Biochemist: The target is an HTH luxR-type domain-containing protein from Synechococcales, possibly just one domain of it: MEPAAIYGHHQPLHRQVLAACDGWRIAVCTSNAQVRVITKLLLDQALESRSIAELLAQHPEASEPLLVISDDDLPDGGADLLMDQVRARPGQGLARFLIVLPLAVADERLQQLWQQGADALLSLENGGSGLGLRMILALVAGGSSLDPSFDQRLRQRARARSGDCLHPRLSPTEQELLLALARGRSSREIAALRQVRCDSVRRQISHLYRKANVSHQRGLLAWALEQGLLRPADLSGP

The starting binder is a nanobody: EVQLVESGGGLVQAGGSLRLSCVASGITLSDEILAWYRQPPGNERDWVATIGRDRTFYADSVKGRFTVSRDNAKNTLYLQMNSLEPEDTATYYCWDYWDNIWGQGTLVTVSS

Where do they meet?

Structural biologist: All structures and outcomes here are computed; none of these binders has been made or assayed. Numbering runs sequentially along each chain, without an antibody scheme.

The site centres on a target helix bearing Gln34, Val37, Ile38, Leu41 and Leu42. The binder's Tyr37, Trp47 and Thr50 hydrogen-bond to that glutamine, while its Ile33, Phe57 and Tyr97 cover the hydrophobic side chains. Binder Arg55 forms a salt bridge with target Asp44, and CDR3 reaches the target loops around His10 and Gly128.

Biochemist: What happens with tyrosine in place of Trp98, in the binder's CDR3?

Structural biologist: It ranks higher and becomes the parent, the design that further mutations build on. Tryptophan lies against target His10, His14, Gly130 and Leu133. Tyrosine keeps His10 and Leu133, adds Gly8 and Leu42, and hydrogen-bonds to His14, while its backbone bonds to His10 and Ser129. The smaller ring may let the loop settle closer.

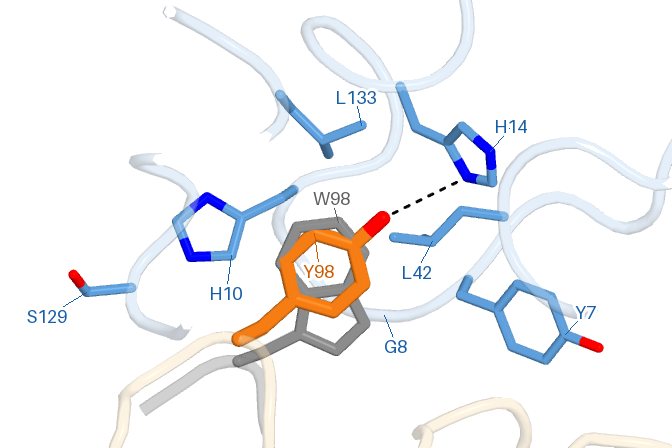
Tyrosine (orange) in place of Trp98 (gray), with target residues including His10, His14 and Ser129 in blue. The close-ups each come from a single predicted structure, whose polar contacts are dashed; the description keeps to bonds found in a majority of the models.

Biochemist: And glutamate in place of Ile27, with phenylalanine in place of both Tyr97 and Tyr98?

Structural biologist: That ranks far lower. Position 27, in CDR1, only grazes target His9 either way. Both CDR3 positions lose their backbone bonds to target Ser129, and residue 98 also loses its bonds to the target histidines. New hydrogen bonds to the target backbone at Gly128 and Glu125 apparently do not compensate.

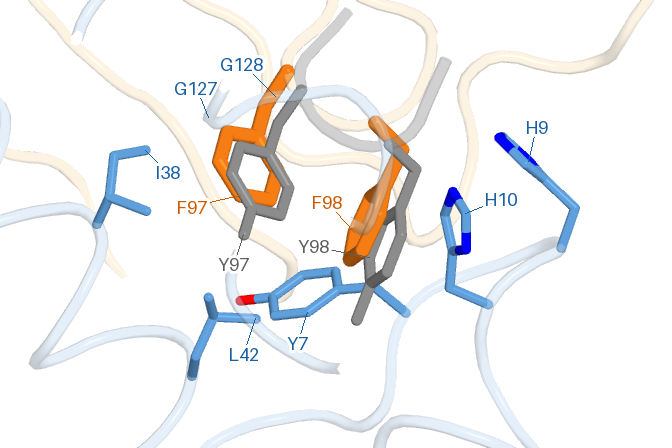
Phenylalanine in place of Tyr97 and Tyr98, near target Tyr7, His10, Ile38 and Leu42.

Biochemist: What about phenylalanine in place of Tyr97 alone?

Structural biologist: It is predicted to be very damaging. The ring still rests on target Ile38, Leu42 and Gly128, and the backbone bond to Ser129 survives. Only a hydroxyl is gone, and the contacts do not explain the drop.

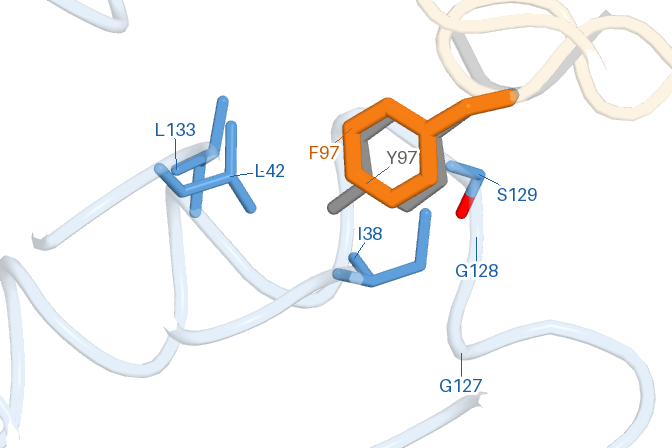
Phenylalanine in place of Tyr97, beside target Ile38, Leu42 and Gly128.

Biochemist: How does threonine in place of Tyr98 fare?

Structural biologist: Much lower than the parent. Of the tyrosine's partners, threonine retains only target Gly8, and neighbouring binder Tyr97 loses its backbone bond to target Ser129. Threonine offers a hydroxyl too, but is probably too short to span the space between loop and helix.

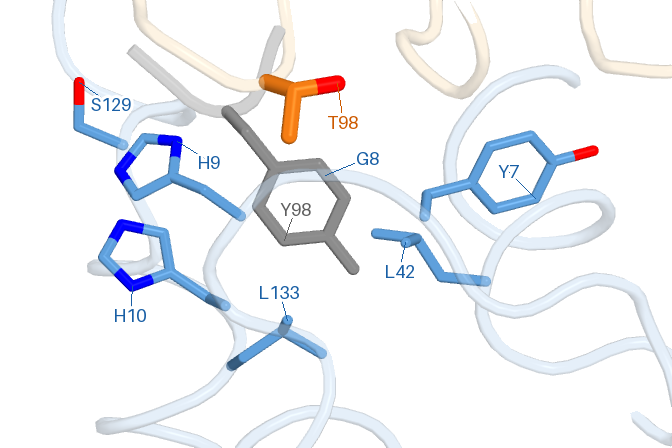
Threonine in place of Tyr98, with target Gly8, His10, Leu42 and Leu133.

Biochemist: Over in CDR1, what does serine in place of Ile33 do?

Structural biologist: The prediction is severely damaging. Isoleucine nestles against target Tyr7, Leu41 and Leu42, a greasy patch that a small polar residue would presumably cover poorly. The variant cannot be placed reliably on the target, so its contacts are unknown.

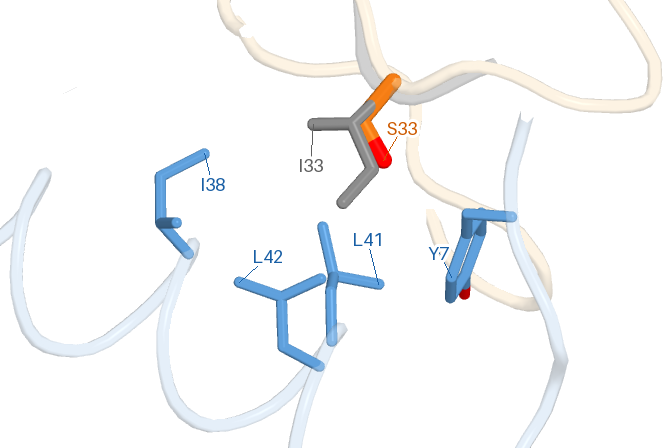
Serine in place of Ile33, laid onto the parent's pose beside target Tyr7, Leu41 and Leu42.

Biochemist: Suppose we have valine in place of Asp31, tryptophan in place of Ile33 and threonine in place of Asn100?

Structural biologist: That variant ranks far lower, with no trustworthy arrangement of the complex. In the parent, Asp31 shares a backbone hydrogen bond with target Gly8, and CDR3's Asn100 leans on target Gly128 and Ser129. Tryptophan might overcrowd the isoleucine's patch, but the three effects cannot be separated.

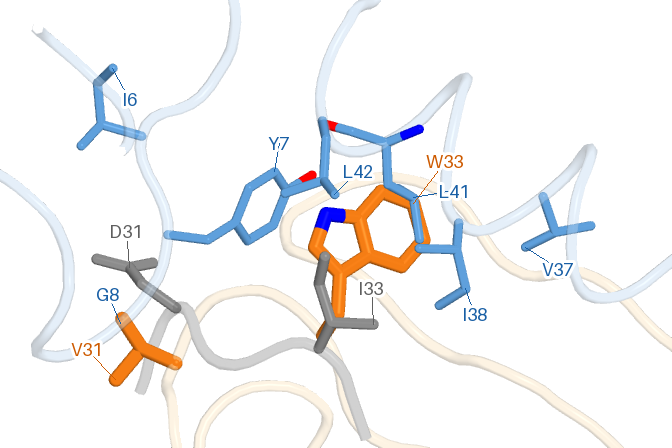
Tryptophan in place of Ile33 and valine in place of Asp31, overlaid on the parent's pose near target Tyr7, Gly8 and Leu41.

Biochemist: And methionine in place of Arg53, in CDR2?

Structural biologist: This is predicted to be advantageous, and it joins Tyr98 in the parent. Arginine only skims target Ala5, Ile6 and Tyr7, and methionine just brushes Ile6. Elsewhere, binder Asn100 gains a hydrogen bond to the backbone of target Glu125. An uncharged side chain may suit this rather hydrophobic stretch, though such light contacts explain little.

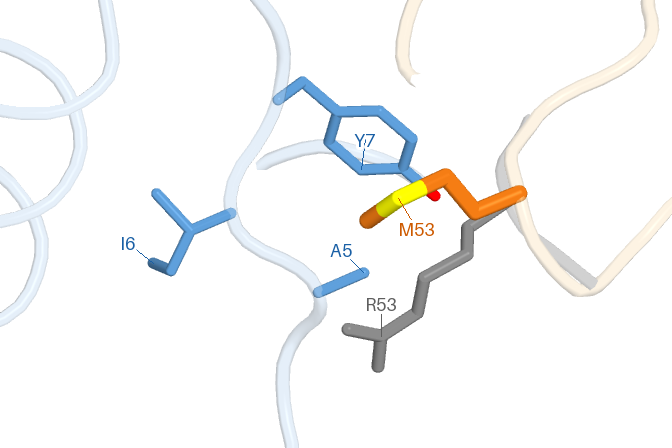
Methionine in place of Arg53, alongside target Ala5, Ile6 and Tyr7.

Biochemist: What comes of glutamate in place of Asp99, in CDR3?

Structural biologist: It is tolerated, ranking about level, so the parent stays as it is. Either acid hydrogen-bonds to target His9, and the extra methylene seems to add nothing here.

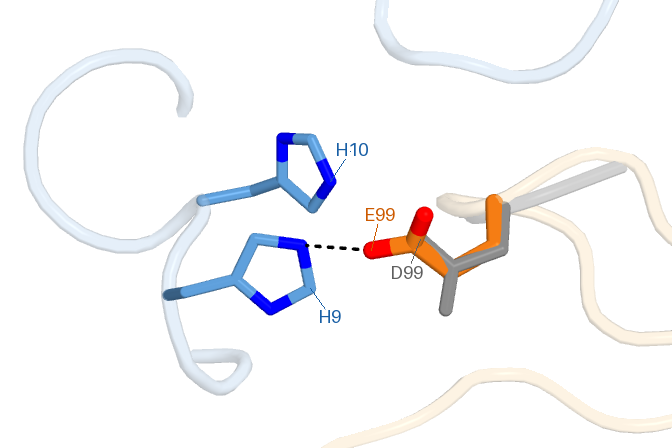
Glutamate in place of Asp99, next to target His9 and His10.

Biochemist: How about phenylalanine in place of Ile33, alanine in place of Gly52 and aspartate in place of Asn100?

Structural biologist: Together they are predicted to be highly damaging, and the binder's placement becomes uncertain. The parent's Gly52, in CDR2, sits at the edge of target Leu41, which its Ile33 also contacts, so added bulk could crowd the helix. Aspartate also lacks the amide that can donate a hydrogen bond to target Glu125's backbone. Any of these could contribute.

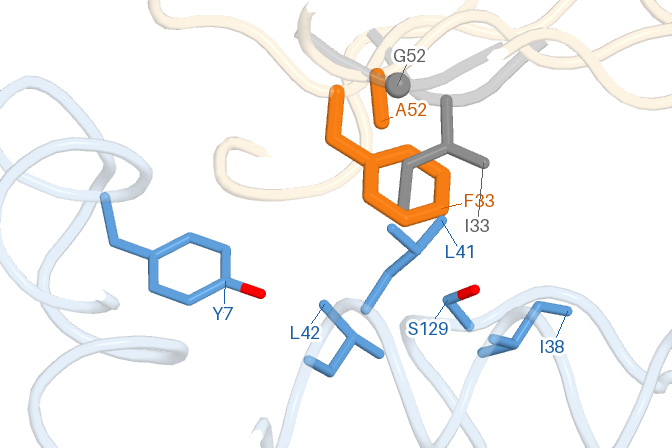
Phenylalanine in place of Ile33 and alanine in place of Gly52, near target Tyr7, Leu41 and Leu42.

Biochemist: What if phenylalanine in place of both Tyr97 and Tyr98 comes with glutamate in place of Asp99?

Structural biologist: The combination ranks higher, and all three mutations pass into the parent. Phe97 keeps target Ile38, Leu42 and Gly128. Residue 98, which lay against target Tyr7 and His10 in the outgoing parent, now meets Tyr7, Gln11 and Leu42. Glu99 gives up the bond to target His9 and hardly reaches Gly128, while binder Met53 gains a backbone hydrogen bond to target Tyr7.

The same phenylalanine pair ranks far lower alongside binder Glu27, Arg53 and Asp99, so its value appears to depend on the surrounding sequence. No single mutation can take the credit.

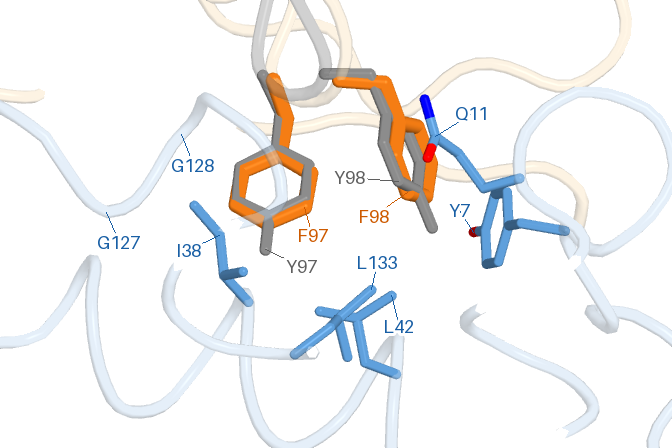
Phenylalanine in place of Tyr97 and Tyr98, among target Tyr7, Gln11, Ile38 and Leu42.

Biochemist: What does leucine in place of Phe98 give?

Structural biologist: A far lower rank, and no dependable model of the complex. Leucine is hydrophobic too, which suggests that fitting among target Tyr7, Gln11 and Leu42 also takes a ring's reach or flat face.

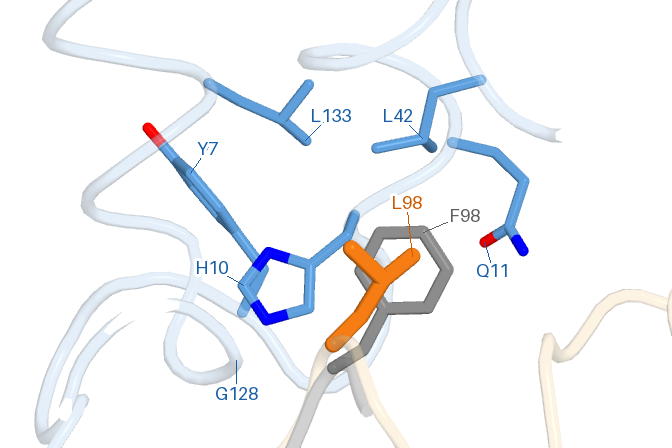
Leucine in place of Phe98, with target Tyr7, Gln11 and Leu42.

Biochemist: And lysine in place of Asp31?

Structural biologist: It ranks lower. Lysine keeps the aspartate's contact with target His9 and adds a backbone bond to Gly8, while binder Phe98 picks up target Leu133. Those gains do not account for the decline; reversing the charge may carry a cost of its own.

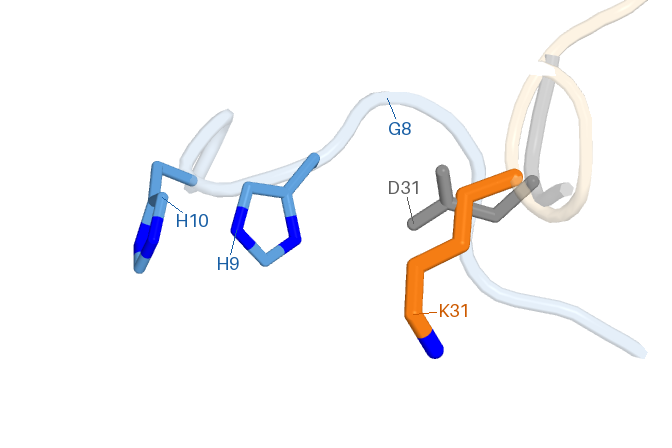
Lysine in place of Asp31, beside target Gly8, His9 and His10.

Biochemist: Take valine in place of Ile33, serine in place of Thr50 and tyrosine in place of Asp54. What then?

Structural biologist: That set is predicted to be very damaging, leaving the binding geometry unresolved. In the parent's CDR2, Thr50 rests on target Val37, and Asp54 has only glancing contact with target Ala5 and Leu41. Valine and serine each remove a carbon from a side chain facing the helix, perhaps loosening the fit, but the bulky tyrosine could also matter.

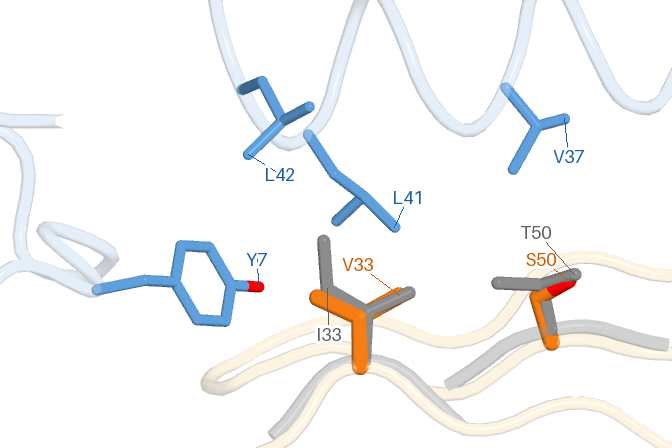
Valine in place of Ile33 and serine in place of Thr50, set on the parent's pose near target Val37, Leu41 and Leu42.

Biochemist: Where does threonine in place of Phe98 land?

Structural biologist: Far below the parent. It touches target His10 instead of Tyr7, Gln11 and Leu42, and binder Met53 loses its bond to target Tyr7. Binder Glu99 bonds to target His9 again, but that seems a poor exchange for the ring's packing.

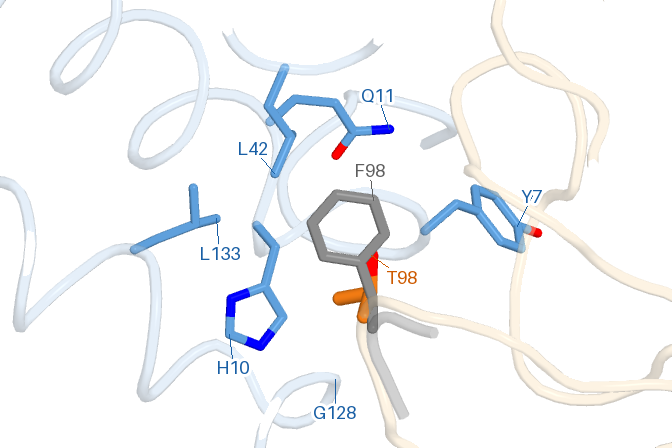
Threonine in place of Phe98, near target Tyr7, His10, Gln11 and Leu42.

Biochemist: What about tryptophan in place of Met53?

Structural biologist: It is predicted to be tolerated, with no clear gain, so methionine stays. Methionine lies against target Ala5 and Tyr7; tryptophan reaches Tyr7, Gly8 and His14 but lacks the backbone bond. Binder Ile33 and Phe98 both lose touch with target Tyr7, so gains and losses plausibly cancel.

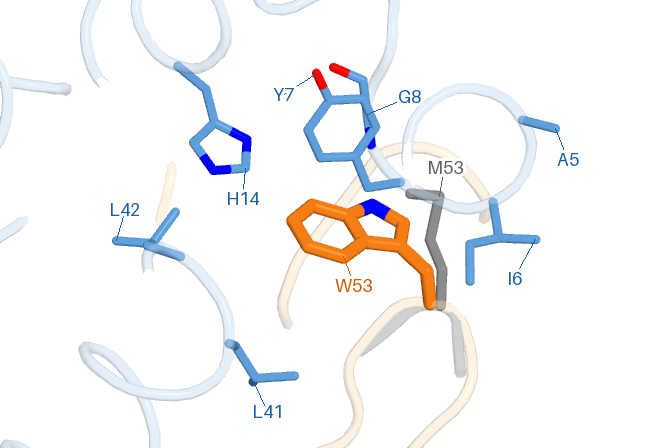
Tryptophan in place of Met53, with target Ala5, Tyr7, Gly8 and His14.

Biochemist: And valine in place of Ile33, leucine in place of Phe97 and isoleucine in place of Asn100?

Structural biologist: This variant ranks much lower and yields no credible docking. The parent's three residues together cover target Tyr7, Ile38, Leu41, Leu42, Gly128 and Ser129. All the replacements are hydrophobic, so shape, or the loss of the polar amide, may be the trouble.

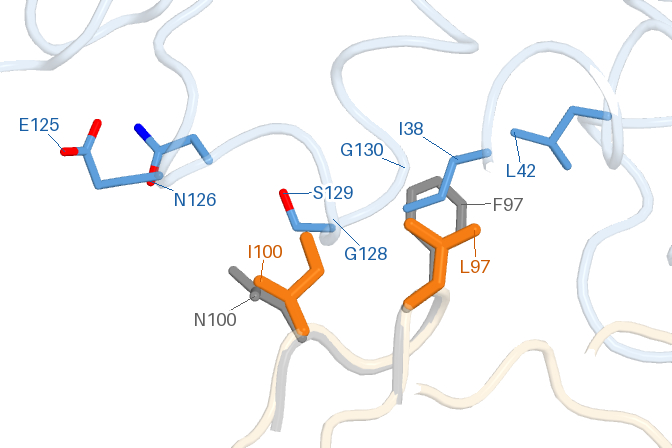
Leucine in place of Phe97 and isoleucine in place of Asn100, superposed on the parent's pose by target Ile38, Gly128 and Ser129.

Biochemist: What of tyrosine in place of Arg55, asparagine in place of Phe97 and proline in place of Phe98?

Structural biologist: Heavily damaging, by prediction, with a placement too doubtful to read contacts from. The parent's Arg55, in CDR2, pairs with target Asp44, lies along Leu41 and bonds to the backbone of Lys40. Tyrosine cannot supply that charge, both CDR3 phenylalanines disappear, and proline may distort the loop. Their shares of the loss are unknown.

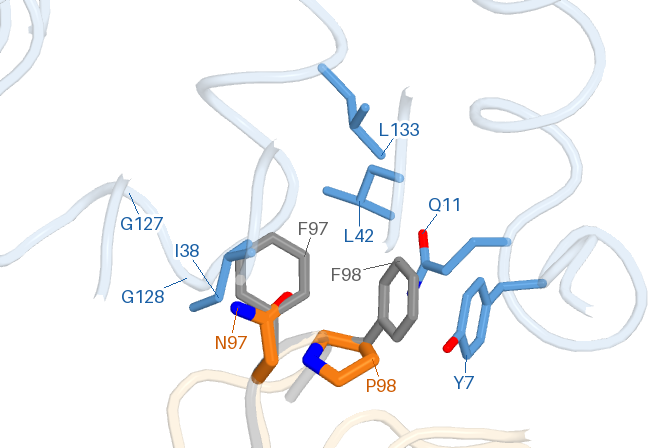
Asparagine in place of Phe97 and proline in place of Phe98, laid onto the parent's pose near target Tyr7, Ile38 and Leu42.

Biochemist: Which design is best overall?

Structural biologist: The one with methionine in place of Arg53, phenylalanine in place of both Tyr97 and Trp98, and glutamate in place of Asp99. It ranks far higher than the start, and its interface is modelled with confidence: EVQLVESGGGLVQAGGSLRLSCVASGITLSDEILAWYRQPPGNERDWVATIGMDRTFYADSVKGRFTVSRDNAKNTLYLQMNSLEPEDTATYYCWDFFENIWGQGTLVTVSS

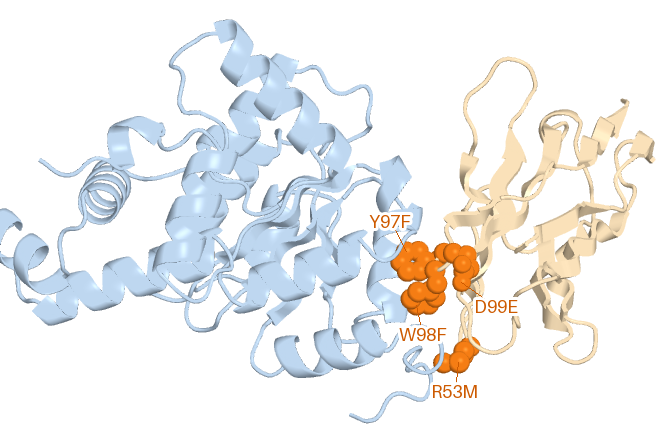
The final complex, with the target pale blue, the binder pale orange and side chains that differ from the start as orange spheres.

Biochemist: So what does this target want from a binder?

Structural biologist: The predictions favor closely fitted hydrophobic cover over the target's Val37, Ile38, Leu41, Leu42 and Tyr7, supplied by binder Ile33, Phe57, Phe97 and Phe98. Position 98 does best with tyrosine or phenylalanine, while the choice between those rings at 97 seems to depend on context. At 53, methionine outranks arginine, and tryptophan does about as well as methionine.

Around that core, binder Tyr37 and Trp47 meet target Gln34, Arg55 pairs with target Asp44, and Asn100 lies against the target's Gly128 loop, although no variant isolates their contributions.

The predictions argue against threonine or leucine at binder position 98, lysine at 31 and serine at 33. Every variant that replaces Ile33 ranks far lower, so isoleucine is the safest choice there, even though only serine is examined on its own.